The target is a type II toxin-antitoxin system mRNA interferase toxin of the RelE/StbE family, from Rudanella.

Target sequence: MQYTIAWTENARDEIRAILDYMLDHWEDGVTNRLADEIQKVADQLSAFPYLGIQHERYSSLRLIRVKPYYRLLYTVVEEKKEVLILNVLDTRQQ

Starting nanobody, numbered sequentially along the chain: QVQLQESGGGLVQAGGSLRLSCTTSGLTSSIKSISWFRQAPGEEREFVGAIILLIDRTDYADSVKGRFTISRDNAKNTFYLQMNSLKTEDTAVYYCAAARELKARRPSELDYWGQGTQVTVSS

A model of the two together, with the target as the first chain:
Amino acid sequence: MQYTIAWTENARDEIRAILDYMLDHWEDGVTNRLADEIQKVADQLSAFPYLGIQHERYSSLRLIRVKPYYRLLYTVVEEKKEVLILNVLDTRQQ
Amino acid sequence: QVQLQESGGGLVQAGGSLRLSCTTSGLTSSIKSISWFRQAPGEEREFVGAIILLIDRTDYADSVKGRFTISRDNAKNTFYLQMNSLKTEDTAVYYCAAARELKARRPSELDYWGQGTQVTVSS
Repeated sequence: MQYTIAWTENARDEIRAILDYMLDHWEDGVTNRLADEIQKVADQLSAFPYLGIQHERYSSLRLIRVKPYYRLLYTVVEEKKEVLILNVLDTRQQ
Repeated sequence: QVQLQESGGGLVQAGGSLRLSCTTSGLTSSIKSISWFRQAPGEEREFVGAIILLIDRTDYADSVKGRFTISRDNAKNTFYLQMNSLKTEDTAVYYCAAARELKARRPSELDYWGQGTQVTVSS
């Protein structure tokens, strides 16, 4: 069973800001590798929606790592068979 | 199999508008961008604009910035190039192309190409 991956407007803005910055300031290879990692994680969640670790405070929320320094905060909307990405978090920012 | 087919080309007067379509099939998750290129007779293919699929970021060549807009309709697997304020120098065969890279501005960086559609802008 494949789940649909959806991005909130907020999460889309966050990933856009990250990729826009990298496209303007980094080598194409580094940016392409991050894009590959994002797609890889999205594909994993489509197949295994509960792969991420449950959030410490909010049990309906899950976190999954995107190399090298990011995590996706997401929830699973079972009635839609959908993984909804809520935020893209930079683990270097505490 | 990744396939791209352009349509919507034709003859238009300078100052006019035209919308090209790029119908796609078989796009895999490894495809990161869809681009438009154009080629006038005797010239190399020139970058026109692109859309990065993950974030819907569009980018344009300076010569078309402000006049051309790329958009998509996911339900129809179609990408559009809206061309406004057309000039005679926009006359060319227009191609859509797909790449496994985010920044694909040179023809050699594109992995799959459509067959092209002719746009002719008359004065």

All structures and changes in binding described here are computational predictions, not measurements.

K32R, in CDR1, ranks worse than the starting nanobody, which remains the working design. The original lysine lies against target A35 and forms a salt bridge with target D36. Arginine keeps the positive charge, but the variant has no reliable predicted pose, so its contacts are unknown. Charge alone is apparently not enough here, and the broader guanidinium group may be harder to seat against the target helix.

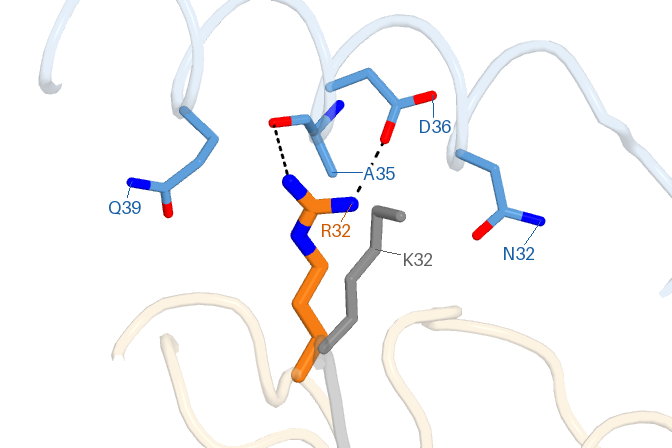
K32R beside target N32, A35, D36 and Q39, with the old side chain in gray, the new one in orange and target residues in blue. The close-ups each come from a single predicted structure, whose polar contacts are dashed; the text goes by what most predictions agree on, which may be fewer bonds.

I55L, in CDR2, also ranks worse. The isoleucine rests against target R16 and L19 and has a backbone hydrogen bond with R16. With leucine, the complex cannot be placed with confidence. The two side chains have the same size and similar hydrophobicity, which suggests that shape matters at this position, down to where the chain branches.

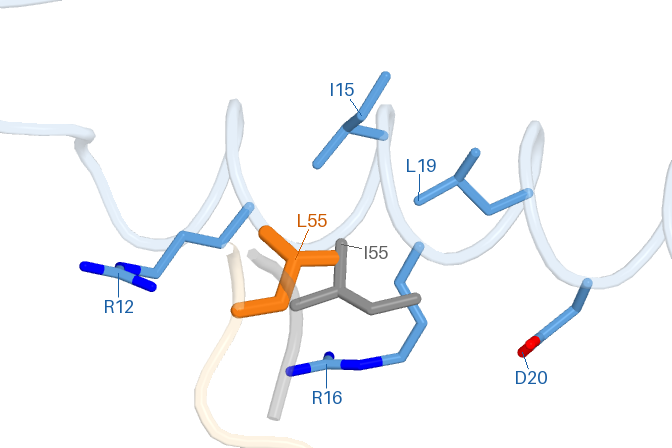
I55L with target R12, I15, R16, L19 and D20.

At the neighboring CDR2 position, L54M ranks better and becomes the working design. Leucine contacts target L19, while methionine keeps that contact and also reaches target A35 and I38. Its longer, unbranched side chain can bend to follow a nonpolar surface. The gain probably comes from covering more of the hydrophobic patch where these helical stretches of the target meet.

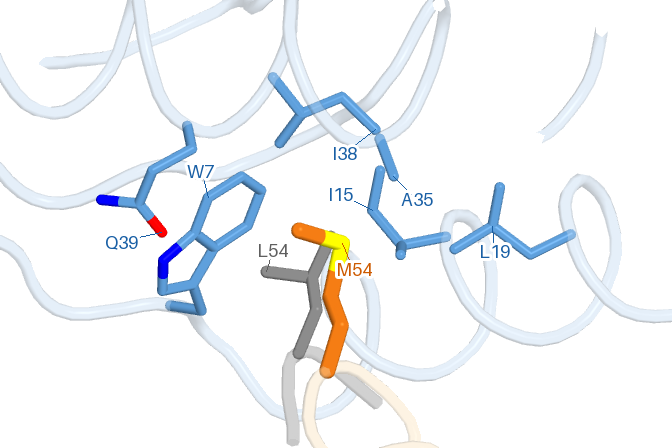
L54M among target W7, I15, L19, A35, I38 and Q39.

With R57M, also in CDR2, the nanobody ranks far worse. The arginine forms salt bridges with target D20 and D24, donates a hydrogen bond to the backbone of D20 and lies along target L23. No dependable pose emerges for the variant. Methionine could in principle supply the nonpolar contact, but it cannot pair with the aspartates, and that is the likely cost.

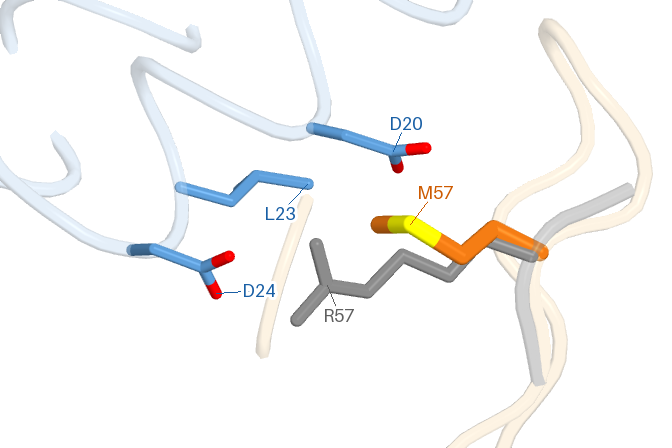
R57M near target D20, L23 and D24, with the variant laid onto the earlier design's pose.

The CDR3 replacement E101L ranks better and is carried forward alongside L54M. Glutamate makes a hydrogen bond with target N32, whereas leucine only grazes that residue, so the contacts do not explain the gain. One possibility is that removing a negative charge helps the nanobody approach a site rich in aspartates, including target D28 and D36.

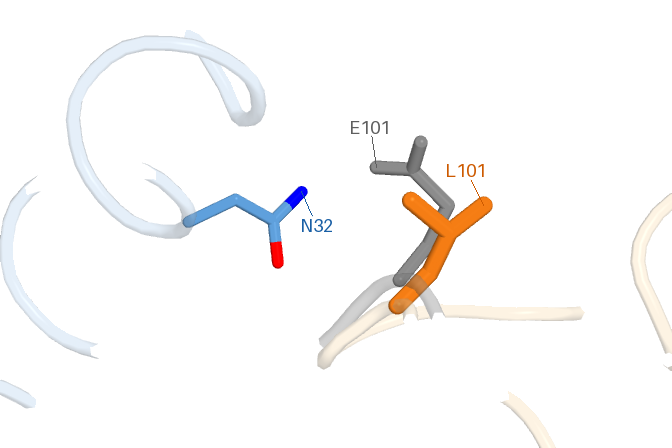
E101L next to target N32.

R57Q ranks far worse than the working design. It removes the arginine that pairs with target D20 and D24 and leans on target L23, and it leaves the binding mode uncertain. Glutamine can donate hydrogen bonds, but it is shorter and neutral. Polarity without a positive charge appears to be a poor match for this acidic patch.

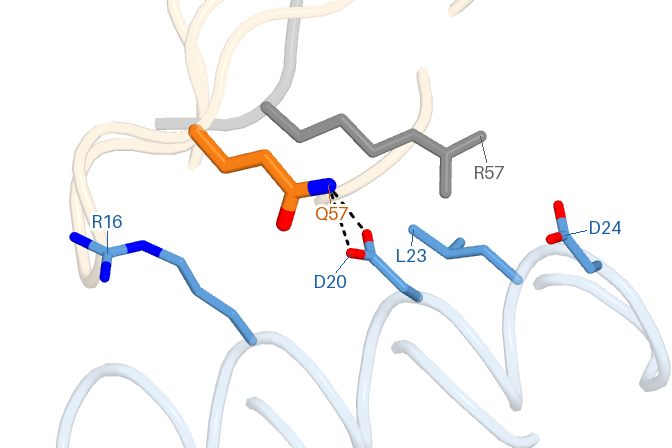
R57Q with target R16, D20, L23 and D24.

The I55R variant likewise ranks far worse. Isoleucine sits against target R16 and L19, while the prediction offers no trustworthy arrangement for arginine. A plausible reading is that the replacement brings a positive charge too close to target R16 while taking a compact hydrophobic partner away from L19.

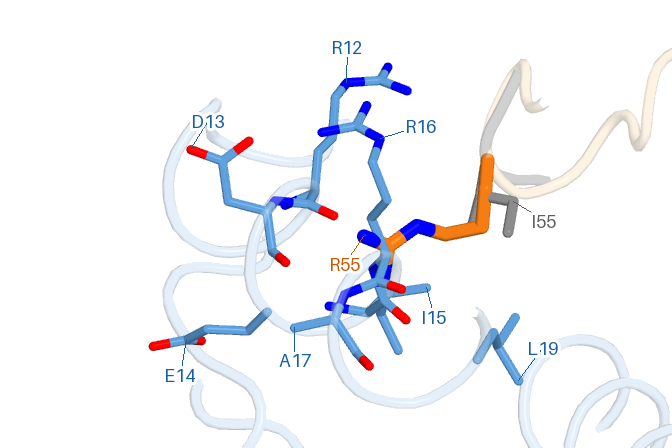
I55R near target R12, I15, R16, L19 and their neighbors, with the variant superimposed on the earlier design's pose.

R57W ranks far worse, and the working design keeps its arginine. Tryptophan offers a broad surface that might cover target L23, but it has no charge to replace the salt bridges with target D20 and D24. Its contacts cannot be read because the pose is unreliable. With flexible nonpolar, neutral polar and aromatic replacements all faring poorly, the lost charge pairing is the simplest shared explanation.

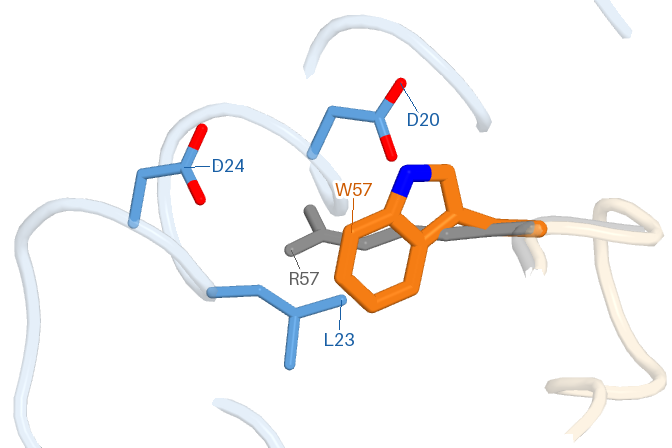
R57W beside target D20, L23 and D24, with the variant placed on the earlier design's pose.

Back in CDR1, K32H ranks better and joins L54M and E101L in the working design. Like lysine, histidine lies against target A35 and D36, but a hydrogen bond to D36 takes the place of the salt bridge. A full positive charge therefore seems unnecessary here. Taken with the arginine result, this suggests that a compact polar ring suits the spot better than a long charged chain, perhaps because it gives up less flexibility on binding.

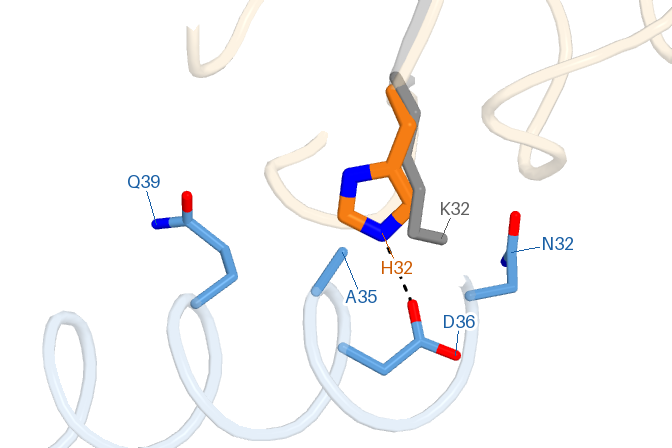
K32H with target N32, A35, D36 and Q39.

M54W produces a variant that ranks far worse. In the working design, the methionine now touches target I15 as well as L19, A35 and I38. With tryptophan, the prediction does not settle on a convincing complex. The patch is hydrophobic, but a large, rigid ring system probably cannot follow its contours as a slender chain does.

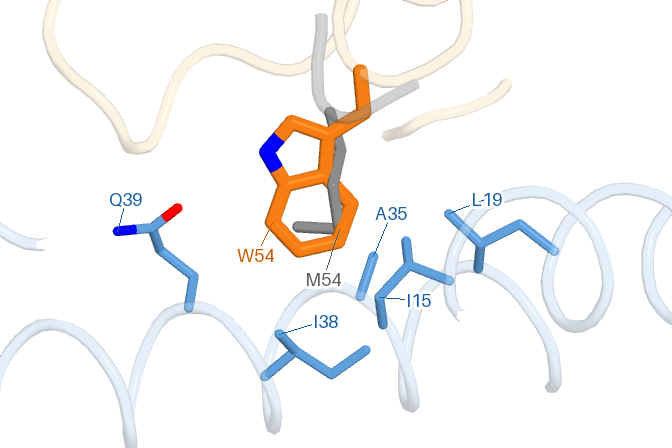
M54W among target I15, L19, A35, I38 and Q39.

I55F ranks far worse too. Phenylalanine retains the backbone hydrogen bond with target R16 and the contacts with R16 and L19, but it trades the contact with target I15 for one with D20. Elsewhere, binder M54 loses target L19 and binder R57 loses target L23. The ring seems to disturb its neighbors while setting a nonpolar surface against a carboxylate to which it can offer no hydrogen bond.

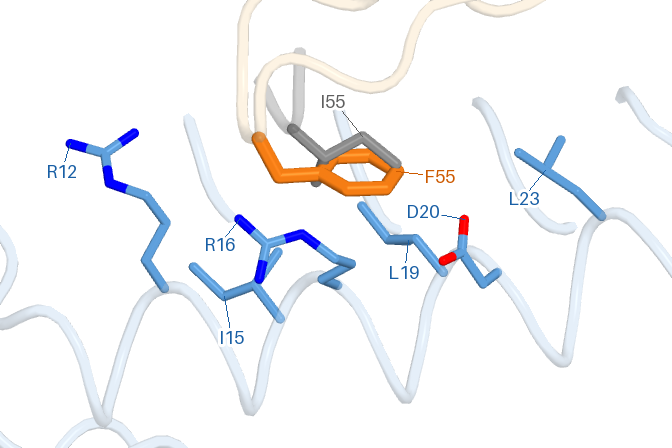
I55F with target R12, I15, R16, L19, D20 and L23.

With M54F, the design again ranks far worse. Phenylalanine still meets target I15 and L19, but it gives up methionine's contacts with target A35 and I38, and binder I55 also comes away from target I15. This supports the idea that position 54 needs to span the whole patch, and that hydrophobic bulk cannot substitute for reach and flexibility.

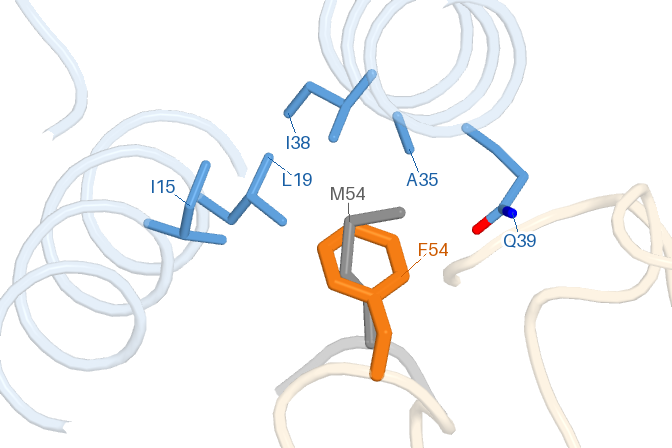
M54F beside target I15, L19, A35, I38 and Q39.

I55Y ranks about level with the working design, so isoleucine stays. Tyrosine lies against target R16, L19 and D20 and forms a hydrogen bond with D20. It lacks isoleucine's contact with target I15 and the backbone hydrogen bond with R16, while binder M54 parts from target L19 and binder K103 from target L23. Since tyrosine differs from phenylalanine only by a hydroxyl group, the new bond to D20 plausibly offsets the cost of fitting a ring here.

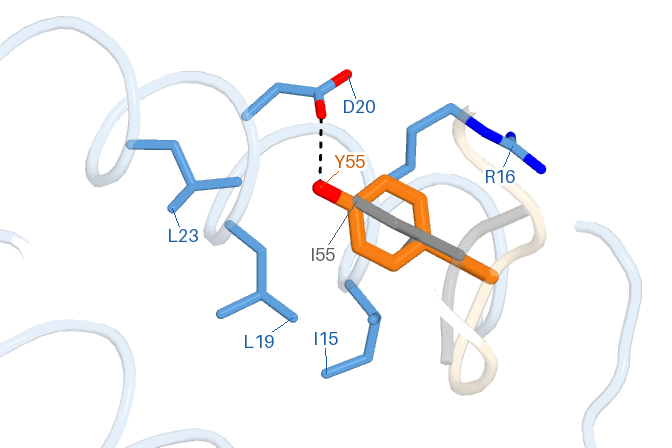
I55Y with target I15, R16, L19, D20 and L23.

In CDR3, L102Y ranks far worse. The leucine nestles among target L23, T31, N32 and A35 and makes a backbone hydrogen bond with N32. The tyrosine variant yields no pose firm enough to interpret. A space that accommodates leucine may simply be too tight for a long aromatic side chain with a polar tip.

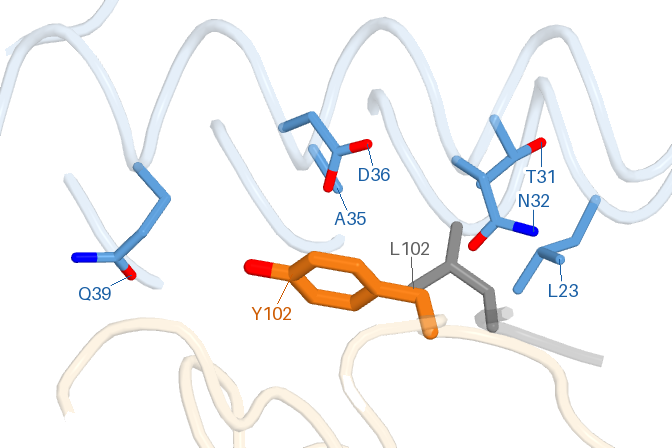
L102Y among target L23, T31, N32, A35, D36 and Q39.

The CDR2 replacement I52L ranks worse and is not kept. Both isoleucine and leucine make only marginal contact with target L23, so the contacts leave the difference unexplained. Isoleucine may help hold the shape of the loop that carries binder M54, I55 and R57, though this is conjecture.

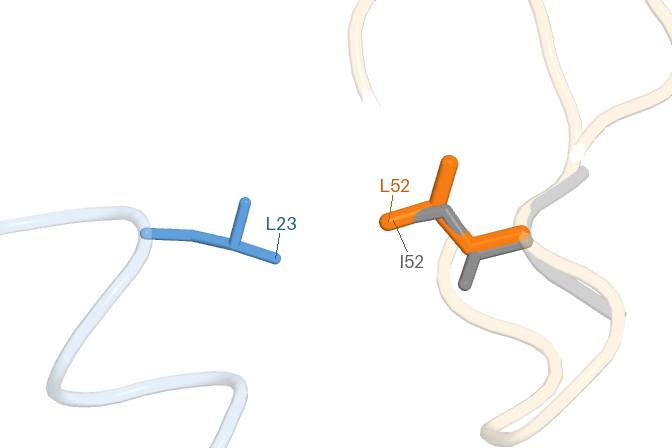
I52L next to target L23.

L102N ranks far worse than the working design. Asparagine keeps a contact with target L23 and forms a hydrogen bond with N32, but it loses leucine's packing against T31, N32 and A35. It instead meets target D28, and its backbone hydrogen bond moves there from N32. Binder K103 gains a hydrogen bond to the backbone of target L23, yet binder S29 loses its bond to target D43, and binder M54 and I55 both lose target I15. The new polar contacts apparently cannot make up for a hydrophobic anchor that also helps position the other loops.

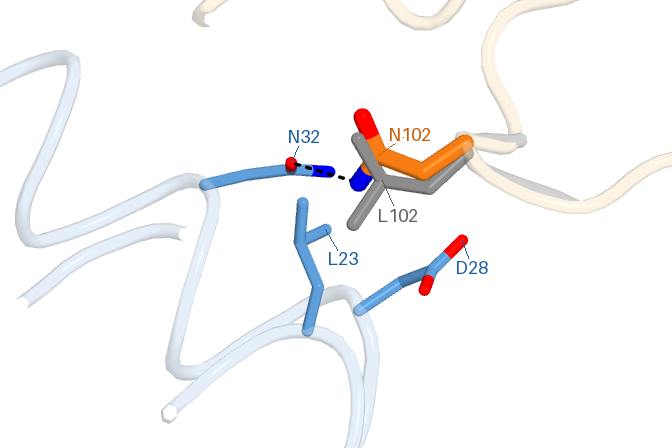
L102N with target L23, D28 and N32, with the old binder laid onto the new pose.

The best design overall is K32H + L54M + E101L, which ranks far better than the starting nanobody and has a confidently predicted interface.

Final sequence: QVQLQESGGGLVQAGGSLRLSCTTSGLTSSIHSISWFRQAPGEEREFVGAIILMIDRTDYADSVKGRFTISRDNAKNTFYLQMNSLKTEDTAVYYCAAARLLKARRPSELDYWGQGTQVTVSS

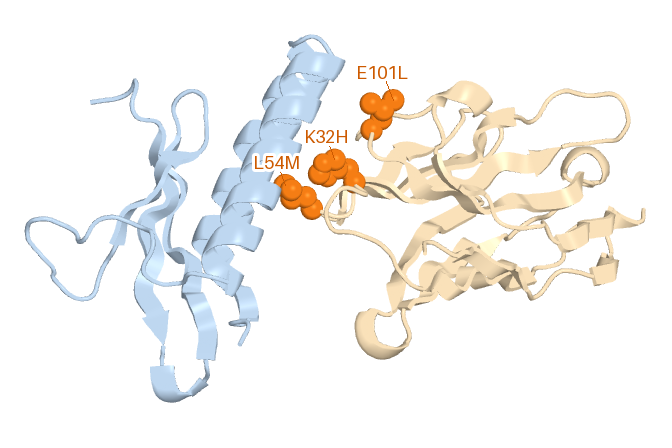
The whole final complex, with the target in pale blue, the binder in pale orange and the side chains of K32H + L54M + E101L as orange spheres.

Against this target, the predictions favor a closely fitted aliphatic center with polar partners for the surrounding aspartates. Binder M54 and L102 carry that center. Position 54 does best with a long, flexible hydrophobic chain that spans target I15, L19, A35 and I38, and position 102 with leucine seated among target L23, T31, N32 and A35. At position 55, isoleucine suits target I15, R16 and L19. Tyrosine is the only tested alternative that holds level there, probably through its hydrogen bond with target D20.

Around that center, the predictions favor arginine at position 57, paired with target D20 and D24, and a compact hydrogen-bonding histidine at position 32, facing target D36. Leucine is preferred to glutamate at 101, and isoleucine to leucine at 52, although neither favored residue makes much contact. Binder S29 with target Q39 and D43, binder R100 with target N32, and binder K103 with target L23 and D28 complete the modelled interface, but no variant tests them.

The replacements to avoid, by these predictions, are aromatic rings at 54, tyrosine or asparagine at 102, uncharged side chains at 57, arginine at 32, and leucine, phenylalanine or arginine at 55. Even conservative replacements can weaken predicted binding on this surface, so side-chain shape deserves as much attention as charge and hydrophobicity.